Designing a minibinder for a P-II family nitrogen regulator

The binder covers a surface made of several beta strands, a loop and an adjoining helix on a P-II family nitrogen regulator from Methanobacteriales. This surface offers hydrophobic side chains, scattered charges and a strand edge available for backbone hydrogen bonding.

Target sequence: MKVHLRVFVEVENLGRVMNILADEGVTGFYIVEYKGVSPTEWRGFSIKEDPESAISLIHDYARDAVLVCSVVDEELVEPIVARFSRELGDEKYTIIEIPIRRIIVNSPPE

Starting binder, 70 residues: SPMTEELKEAREIAKDISIRAAKKFAAEEPDNPGRLYIFPFPVEDLGQLFLFQITVDADGNVEVEVFIVN

In silico complex, binder last:
């Protein structure tokens, strides 16, 4: 079945991510630049802190990063994750796998 | 899906913080309307992570999407 794969990485690692996806047989993906905070940057933070303090911490930690999105065959996920672990194991990244209940693709003839 | 009152409250607080932070960045970057902001909130004492994805358009309209990660 198909899943929506979301990969969050630092900008300097975009090329390596694209190479991993292509090598593992991903046929299409799109790239979105975002500003945000990594979950690992929130070490020891509590949602119960003063909201102004939380906003200030977000402002201090937020950075430009890249979100790479693709719809992939579920069978590709574990090989892709293994490549990230092997090749980007010392880099910051987050991978979210979202199950797709149904996908409909229309491919009209040219 | 069922959510405890504590978790609902935590989500609303994190949502408000995320929106305010995104609006602050959008005000500082008026040439980048519709920019994506992504803010995680680990809720250690509740065993949850909220991931907020926020856009602020040129008119100041806010769109929010939340992912709950266990």
């Amino acid at each position: 079945m198909k899943v929506h794969l979301r990969v969050f990485v630092e900008v300097e690692n975009l090329g390596r991510v694209m190479n991993i996806l292509a090598d593992e047989g991903v046929t299409g993906f799109y790239i979105v630049e975002y500003k945000g905070v990594s979950p690992t940057e929130w070490r020891g933070f509590s949602i119960k802190e003063d909201p102004e303090s939380a906003i200030s911490l977000i402002h201090d930690y937020a950075r430009d990063a890249v979100l790479v999105c693709s719809v992939v065959d579920e069978e590709l996920v574990e090989p892709i994750v293994a490549r990230f672990s092997r090749e980007l194991g010392d880099e910051k990244y987050t991978i979210i796998e979202i199950p797709i209940r149904r996908i409909i693709v229309n491919s009209p003839p040219e | 899906s069922p959510m405890t009152e504590e978790l609902k409250e935590a989500r609303e607080i994190a949502k408000d913080i995320s929106i305010r932070a995104a609006k602050k960045f959008a005000a500082e970057e008026p040439d980048n309307p519709g920019r994506l902001y992504i803010f995680p909130f680990p809720v250690e004492d509740l065993g949850q992570l909220f991931l907020f994805q926020i856009t602020v358009d040129a008119d100041g309209n806010v769109e929010v999407e939340v992912f709950i990660v266990n």

The binder's first strand pairs with target Lys35 and Val37, while its helix lies against the target helix that carries Pro51 and His59. Its second and third strands reach across to target Arg6. All structures and binding effects described here come from computation, with none measured. Each variant is compared with the parent sequence, the best design up to that point, and every mutation is in the binder.

Problem: How does the design fare with A14L/L51T, in the helix and second strand?

Solution: It underperforms in silico. Ala14 rests against target Ile47, and Leu51 grazes target Phe8 and Ile96, whereas neither replacement keeps a steady contact. Their separate effects cannot be read from this pair, and the parent sequence stays.

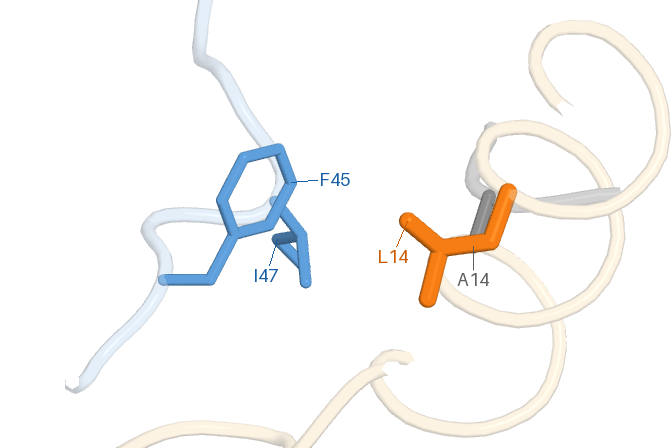
A14L near target Phe45 and Ile47, with the old side chain in gray, the new one in orange and target residues in blue. In every panel, a dashed line is a polar contact in that particular model; the text follows the consensus of the predictions, so the two can differ.

Problem: What follows from E28D/Y37W, in the helix and first strand?

Solution: The result is a large predicted loss. In the parent sequence, Glu28 hydrogen-bonds to target His59 and Tyr37 lies against target Lys35. The shorter aspartate may fall short, or the tryptophan may crowd the interface, but the variant cannot be placed reliably enough to tell. It is dropped.

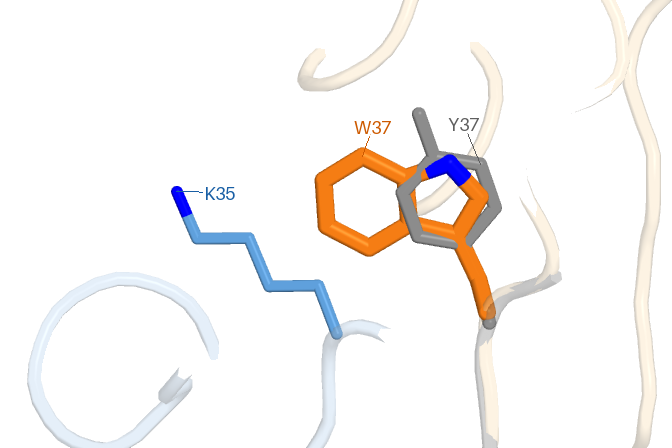
Y37W beside target Lys35.

Problem: What does P40M/Q53D do in the first and second strands?

Solution: This variant is predicted to bind more tightly and becomes the parent sequence. Pro40 sat against target Val37, Pro39 and Trp42. The longer, flexible Met40 reaches target Phe8, Ser38 and Pro39 and keeps the backbone hydrogen bond to Trp42. Asp53 turns a hydrogen bond with target Arg6 into a salt bridge, and binder Val69 now meets target Ile96. Both hydrophobic packing and charge pairing could contribute.

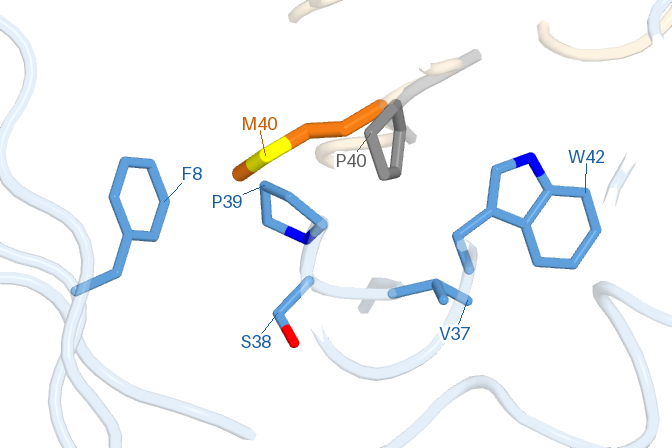
P40M among target Phe8, Val37, Ser38, Pro39 and Trp42.

Problem: How do the same two strands take F39L/L49P?

Solution: The pair is predicted to be damaging and is not kept. Phe39 covers target Gly36 and Ile58, but the smaller leucine retains only Ile58. Pro49 loses the light contact that Leu49 made with target Pro39. An aromatic ring may better fill the space over a glycine, and proline may also distort the binder's strand.

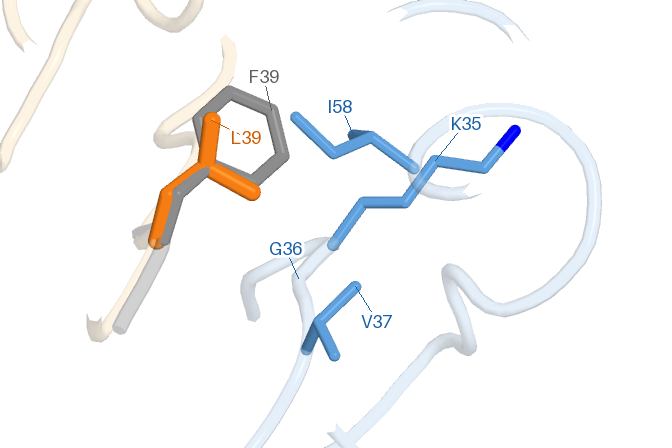
F39L with target Lys35, Gly36, Val37 and Ile58.

Problem: What happens when those strands carry M40L/D53V?

Solution: Binding is predicted to weaken, so the parent sequence stands. Leu40 keeps methionine's packing partners and adds target Thr94, with a backbone hydrogen bond to target Val37 in place of Trp42. Val53 gives up the salt bridge to target Arg6, and binder Phe67 leaves target Ile98. The cost may lie in these losses, though neither mutation is isolated.

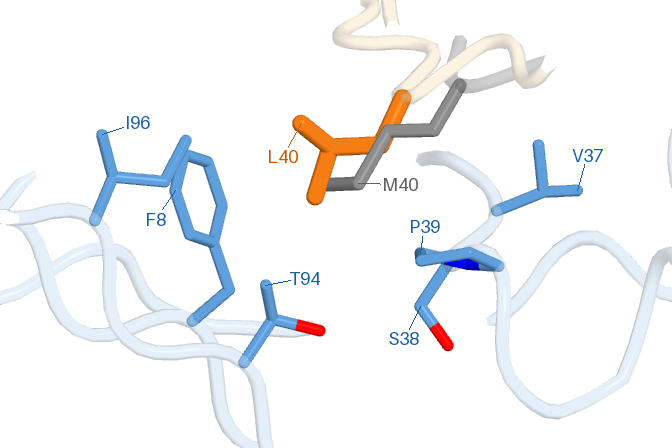
M40L among target Phe8, Val37, Ser38, Pro39, Thr94 and Ile96.

Problem: What is the effect of E29M/Y37F/F39I/V69R, spread over a loop and the first and third strands?

Solution: The variant underperforms badly in silico and is discarded. Met29 and Phe37 still touch target Lys35, but the salt bridge from Glu29 is gone, and binder Arg35 also loses contact with that lysine. Ile39 holds target Ile58 without covering Gly36, and Arg69 loses valine's contact with target Ile96. Several losses plausibly add up.

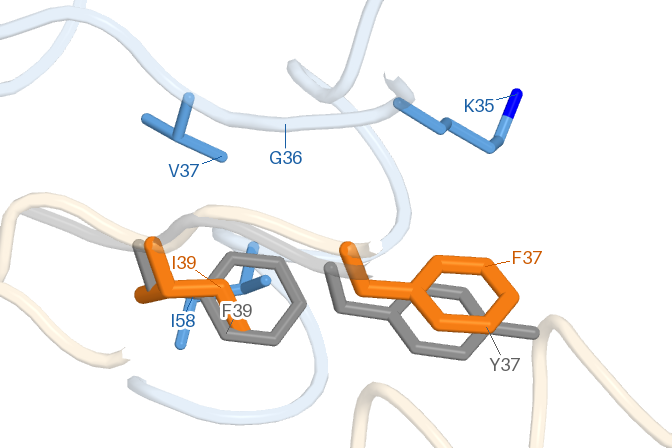
F39I and Y37F near target Lys35, Gly36, Val37 and Ile58.

Problem: What does I38K alone do in the first strand?

Solution: It is predicted to be tolerated, without a gain, and is not adopted. Lys38 keeps the backbone hydrogen bonds to target Lys35 and Val37 and the packing against Tyr34, but leaves target Phe8 and brings a positive charge near Arg6. Binder Asp53 loses its salt bridge and Phe67 its contact with target Ile98, while binder Glu9 pairs with target Lys48. That new pair may offset the losses.

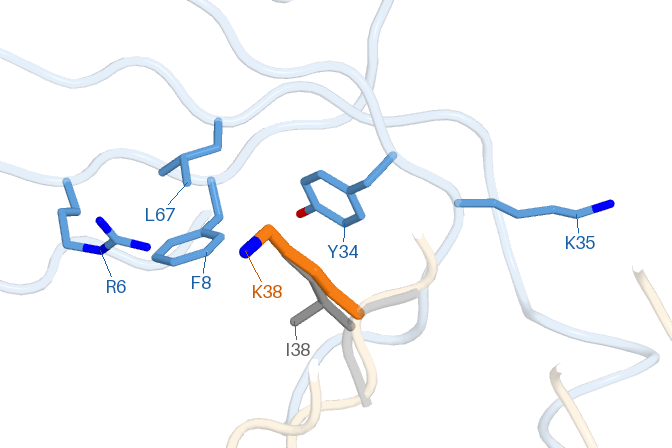
I38K with target Arg6, Phe8, Tyr34, Lys35 and Leu67.

Problem: What if M40P returns proline to the first strand?

Solution: The reversal gives a predicted loss, so Met40 stays. Proline touches target Val37 and Pro39 but misses Phe8 and Ser38, and here lacks the hydrogen bond to target Trp42. Because Asp53 is unchanged, the comparison favors methionine in its own right, probably for its longer hydrophobic reach.

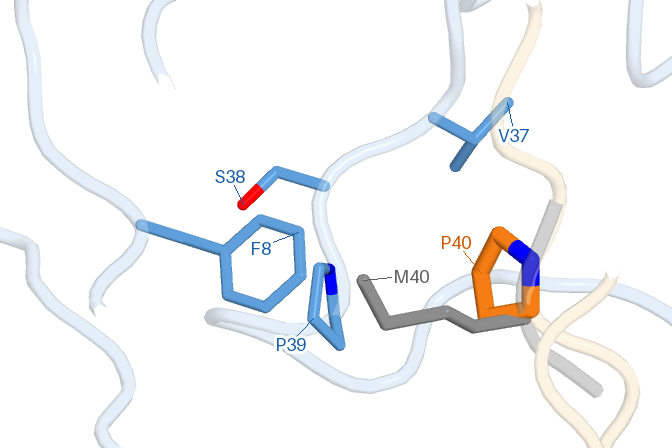
M40P beside target Phe8, Val37, Ser38 and Pro39.

Problem: How does E29T/L49Q, in the loop and second strand, compare?

Solution: It is predicted to bind more weakly and is set aside. Thr29 cannot form the salt bridge that Glu29 makes with target Lys35, while Gln49 brushes target Pro39 much as leucine did. The missing charge pair is the more visible explanation, although a polar residue at position 49 could also matter.

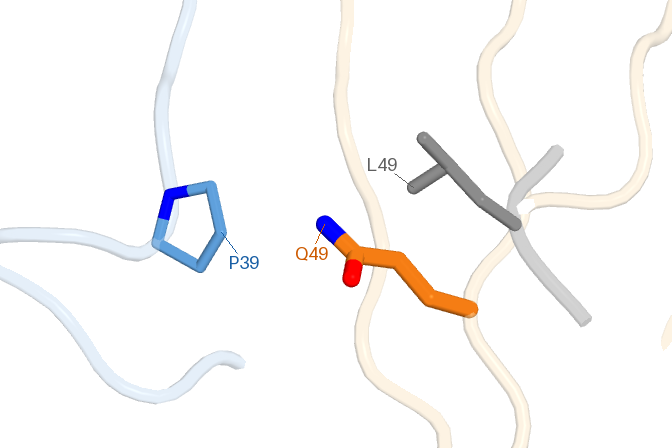
L49Q next to target Pro39.

Problem: What comes of K15E/K24I/D45E/L51T, across the helix, a loop and the second strand?

Solution: Together they give a predicted gain, and all four enter the parent sequence. Positions 15 and 45 have no steady target contact before or after. Lys24 lay against target His59, whereas Ile24 only skims Ile55 and His59. Thr51 trades leucine's packing against target Phe8 for a faint contact with Ile96. These contacts do not explain the gain.

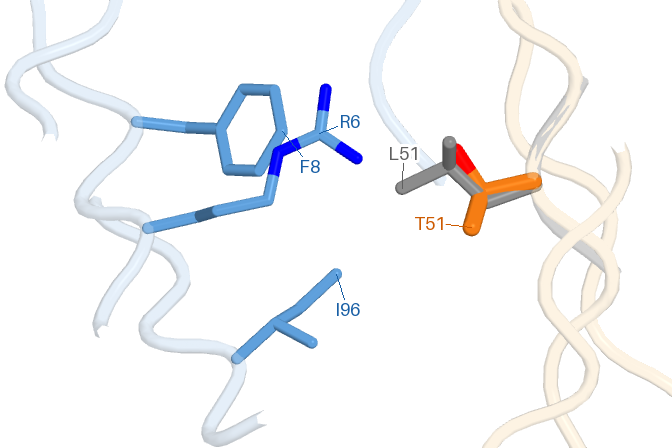
L51T near target Arg6, Phe8 and Ile96.

Problem: What does the helix mutation A14L do by itself in this background?

Solution: It outperforms the parent sequence in silico and is carried forward. Ala14 has no steady contact at this stage, and the larger leucine reaches target Ile47, probably burying more hydrophobic surface. Binder Glu28, Ile38 and Phe41 also gain packing against target His59, Leu67 and Ile58, respectively. A14L and L51T underperformed together in the starting design, so their value appears to depend on the surrounding sequence.

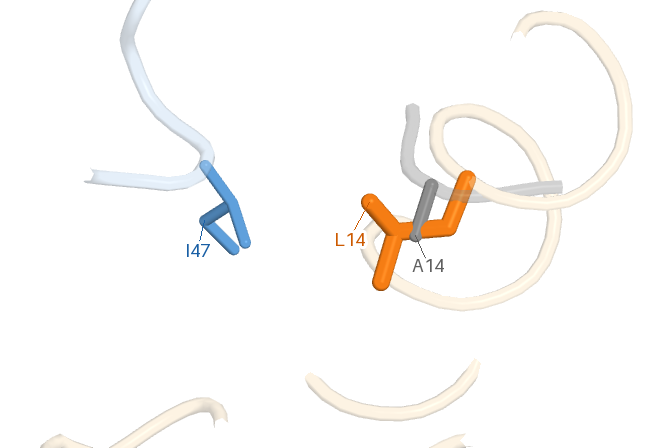
A14L beside target Ile47.

Problem: How does the first strand respond to I38N/P42E?

Solution: The change is predicted to be damaging and is rejected. Asn38 preserves the backbone pairing and contacts with target Phe8 and Tyr34, but loses Leu67. Glu42 only grazes target Pro39 and Trp42, against which proline sat closely. Binder Met40 gains target Thr94 but loses its hydrogen bond to Trp42. These polar replacements may be a poorer match for largely nonpolar partners.

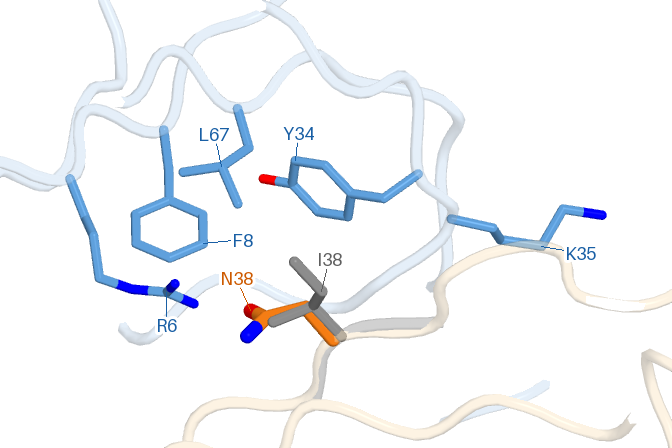
I38N with target Arg6, Phe8, Tyr34, Lys35 and Leu67.

Problem: Where does R20I/E29V/I38M/M40L, in the helix, loop and first strand, leave the design?

Solution: It is predicted to bind far more weakly, and the parent sequence remains. No dependable model of the complex emerges, so the new contacts are unknown. The mutations remove the charges that pair Arg20 with target Glu52 and Glu29 with target Lys35, and reshape two side chains lying against target Phe8. Losing both salt bridges is one plausible cause.

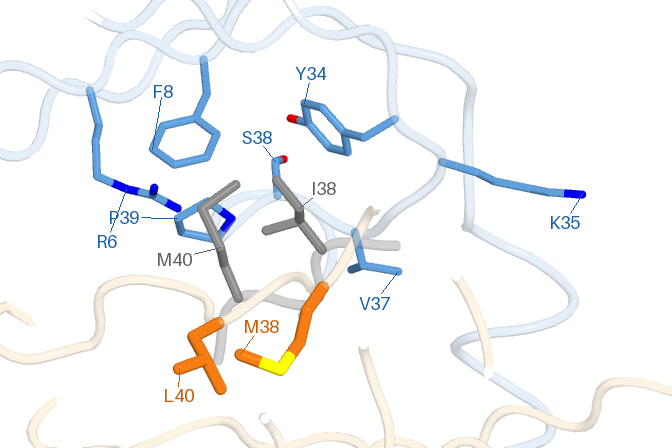
M40L and I38M laid onto the parent sequence's pose, near target Phe8, Tyr34, Val37 and Pro39.

Problem: What about F25L/M40L, in the helix and first strand?

Solution: Predicted binding is essentially unchanged, and the pair is not taken up. Leu25 keeps target His59 and Ala62 but loses phenylalanine's contacts with Lys35 and Ile58. Leu40 retains target Phe8, Pro39 and its backbone hydrogen bonds, exchanging Ser38 for Thr94, while binder Ile13 picks up target Lys48. Leucine seems to preserve enough hydrophobic contact in this combination.

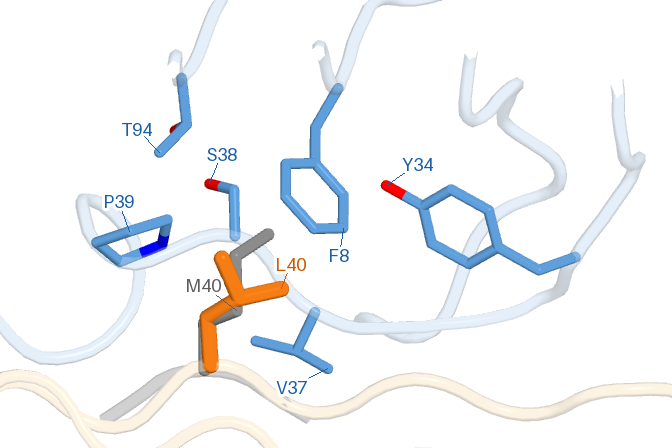
M40L among target Phe8, Tyr34, Val37, Ser38, Pro39 and Thr94.

Problem: What is the outcome of F67I in the third strand?

Solution: The mutation is neutral in silico, and Phe67 is retained. Isoleucine meets target Arg6 and Ile98 just as phenylalanine does, suggesting that this contact does not require an aromatic ring.

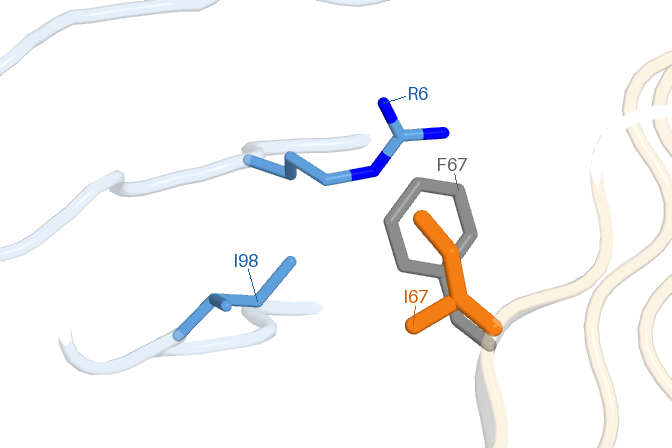
F67I beside target Arg6 and Ile98.

Problem: How does I17K/F25W/E28L/L49G, in the helix and second strand, perform?

Solution: It brings a large predicted loss and is not kept. In the parent sequence, Ile17 lies against target Pro51 and Ala54, and Phe25 sits among target Lys35, Ile58, His59 and Ala62. Glu28 hydrogen-bonds to that histidine, and Leu49 touches target Pro39 and Ile96. The variant's placement is too uncertain to assign blame, but a charge in a nonpolar patch, added bulk, a lost hydrogen bond and a glycine in a strand could each contribute.

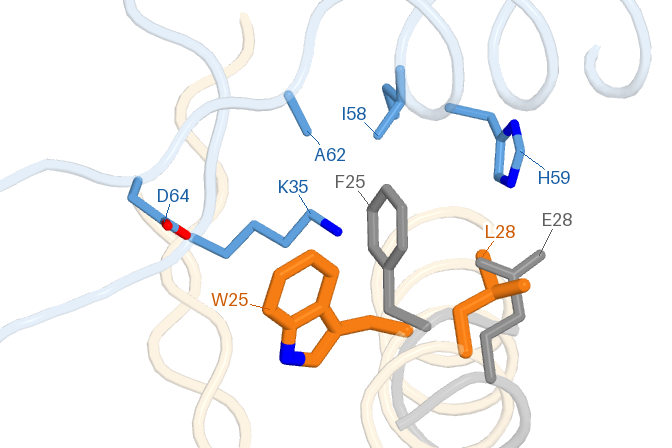
F25W and E28L laid onto the parent sequence's pose, with target Lys35, Ile58, His59, Ala62 and Asp64.

The best design overall carries A14L/K15E/K24I/P40M/D45E/L51T/Q53D and is predicted to bind far more tightly than the starting binder.

Final sequence: SPMTEELKEAREILEDISIRAAKIFAAEEPDNPGRLYIFMFPVEELGQLFTFDITVDADGNVEVEVFIVN

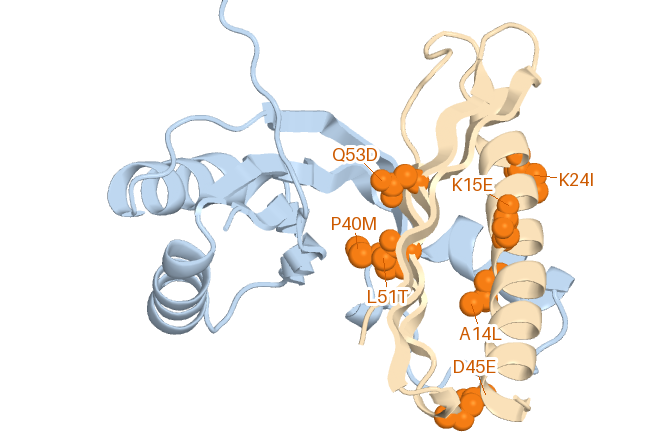
The whole final complex, with the target in pale blue, the binder in pale orange and side chains that differ from the start as orange spheres.

The predictions favor a binder whose residues 36, 38 and 40 pair through their backbones with target Lys35 and Val37, surrounded by hydrophobic packing. The clearest side-chain preferences are methionine over proline at 40, reaching target Phe8, and leucine over alanine at 14, reaching target Ile47 in the later background. Combined mutations give less direct support for Phe39 over target Gly36 and Pro42 against target Trp42. Nonpolar residues at 17 and 25 cover the target helix, and those at 49, 67 and 69 cover target Ile96 and Ile98. There is some latitude, since Lys38, Ile67 and the Leu25 and Leu40 pair are predicted to be tolerated.

Around this core, the favored design matches Arg20 with target Glu52, Glu28 with target His59, Glu29 with target Lys35 and Asp53 with target Arg6. Every variant replacing one of these four binder residues underperforms in silico, though always alongside other mutations. The predictions therefore argue against stripping these polar partners, shrinking Phe39, combining polar residues at 38 and 42, or putting proline or glycine at position 49.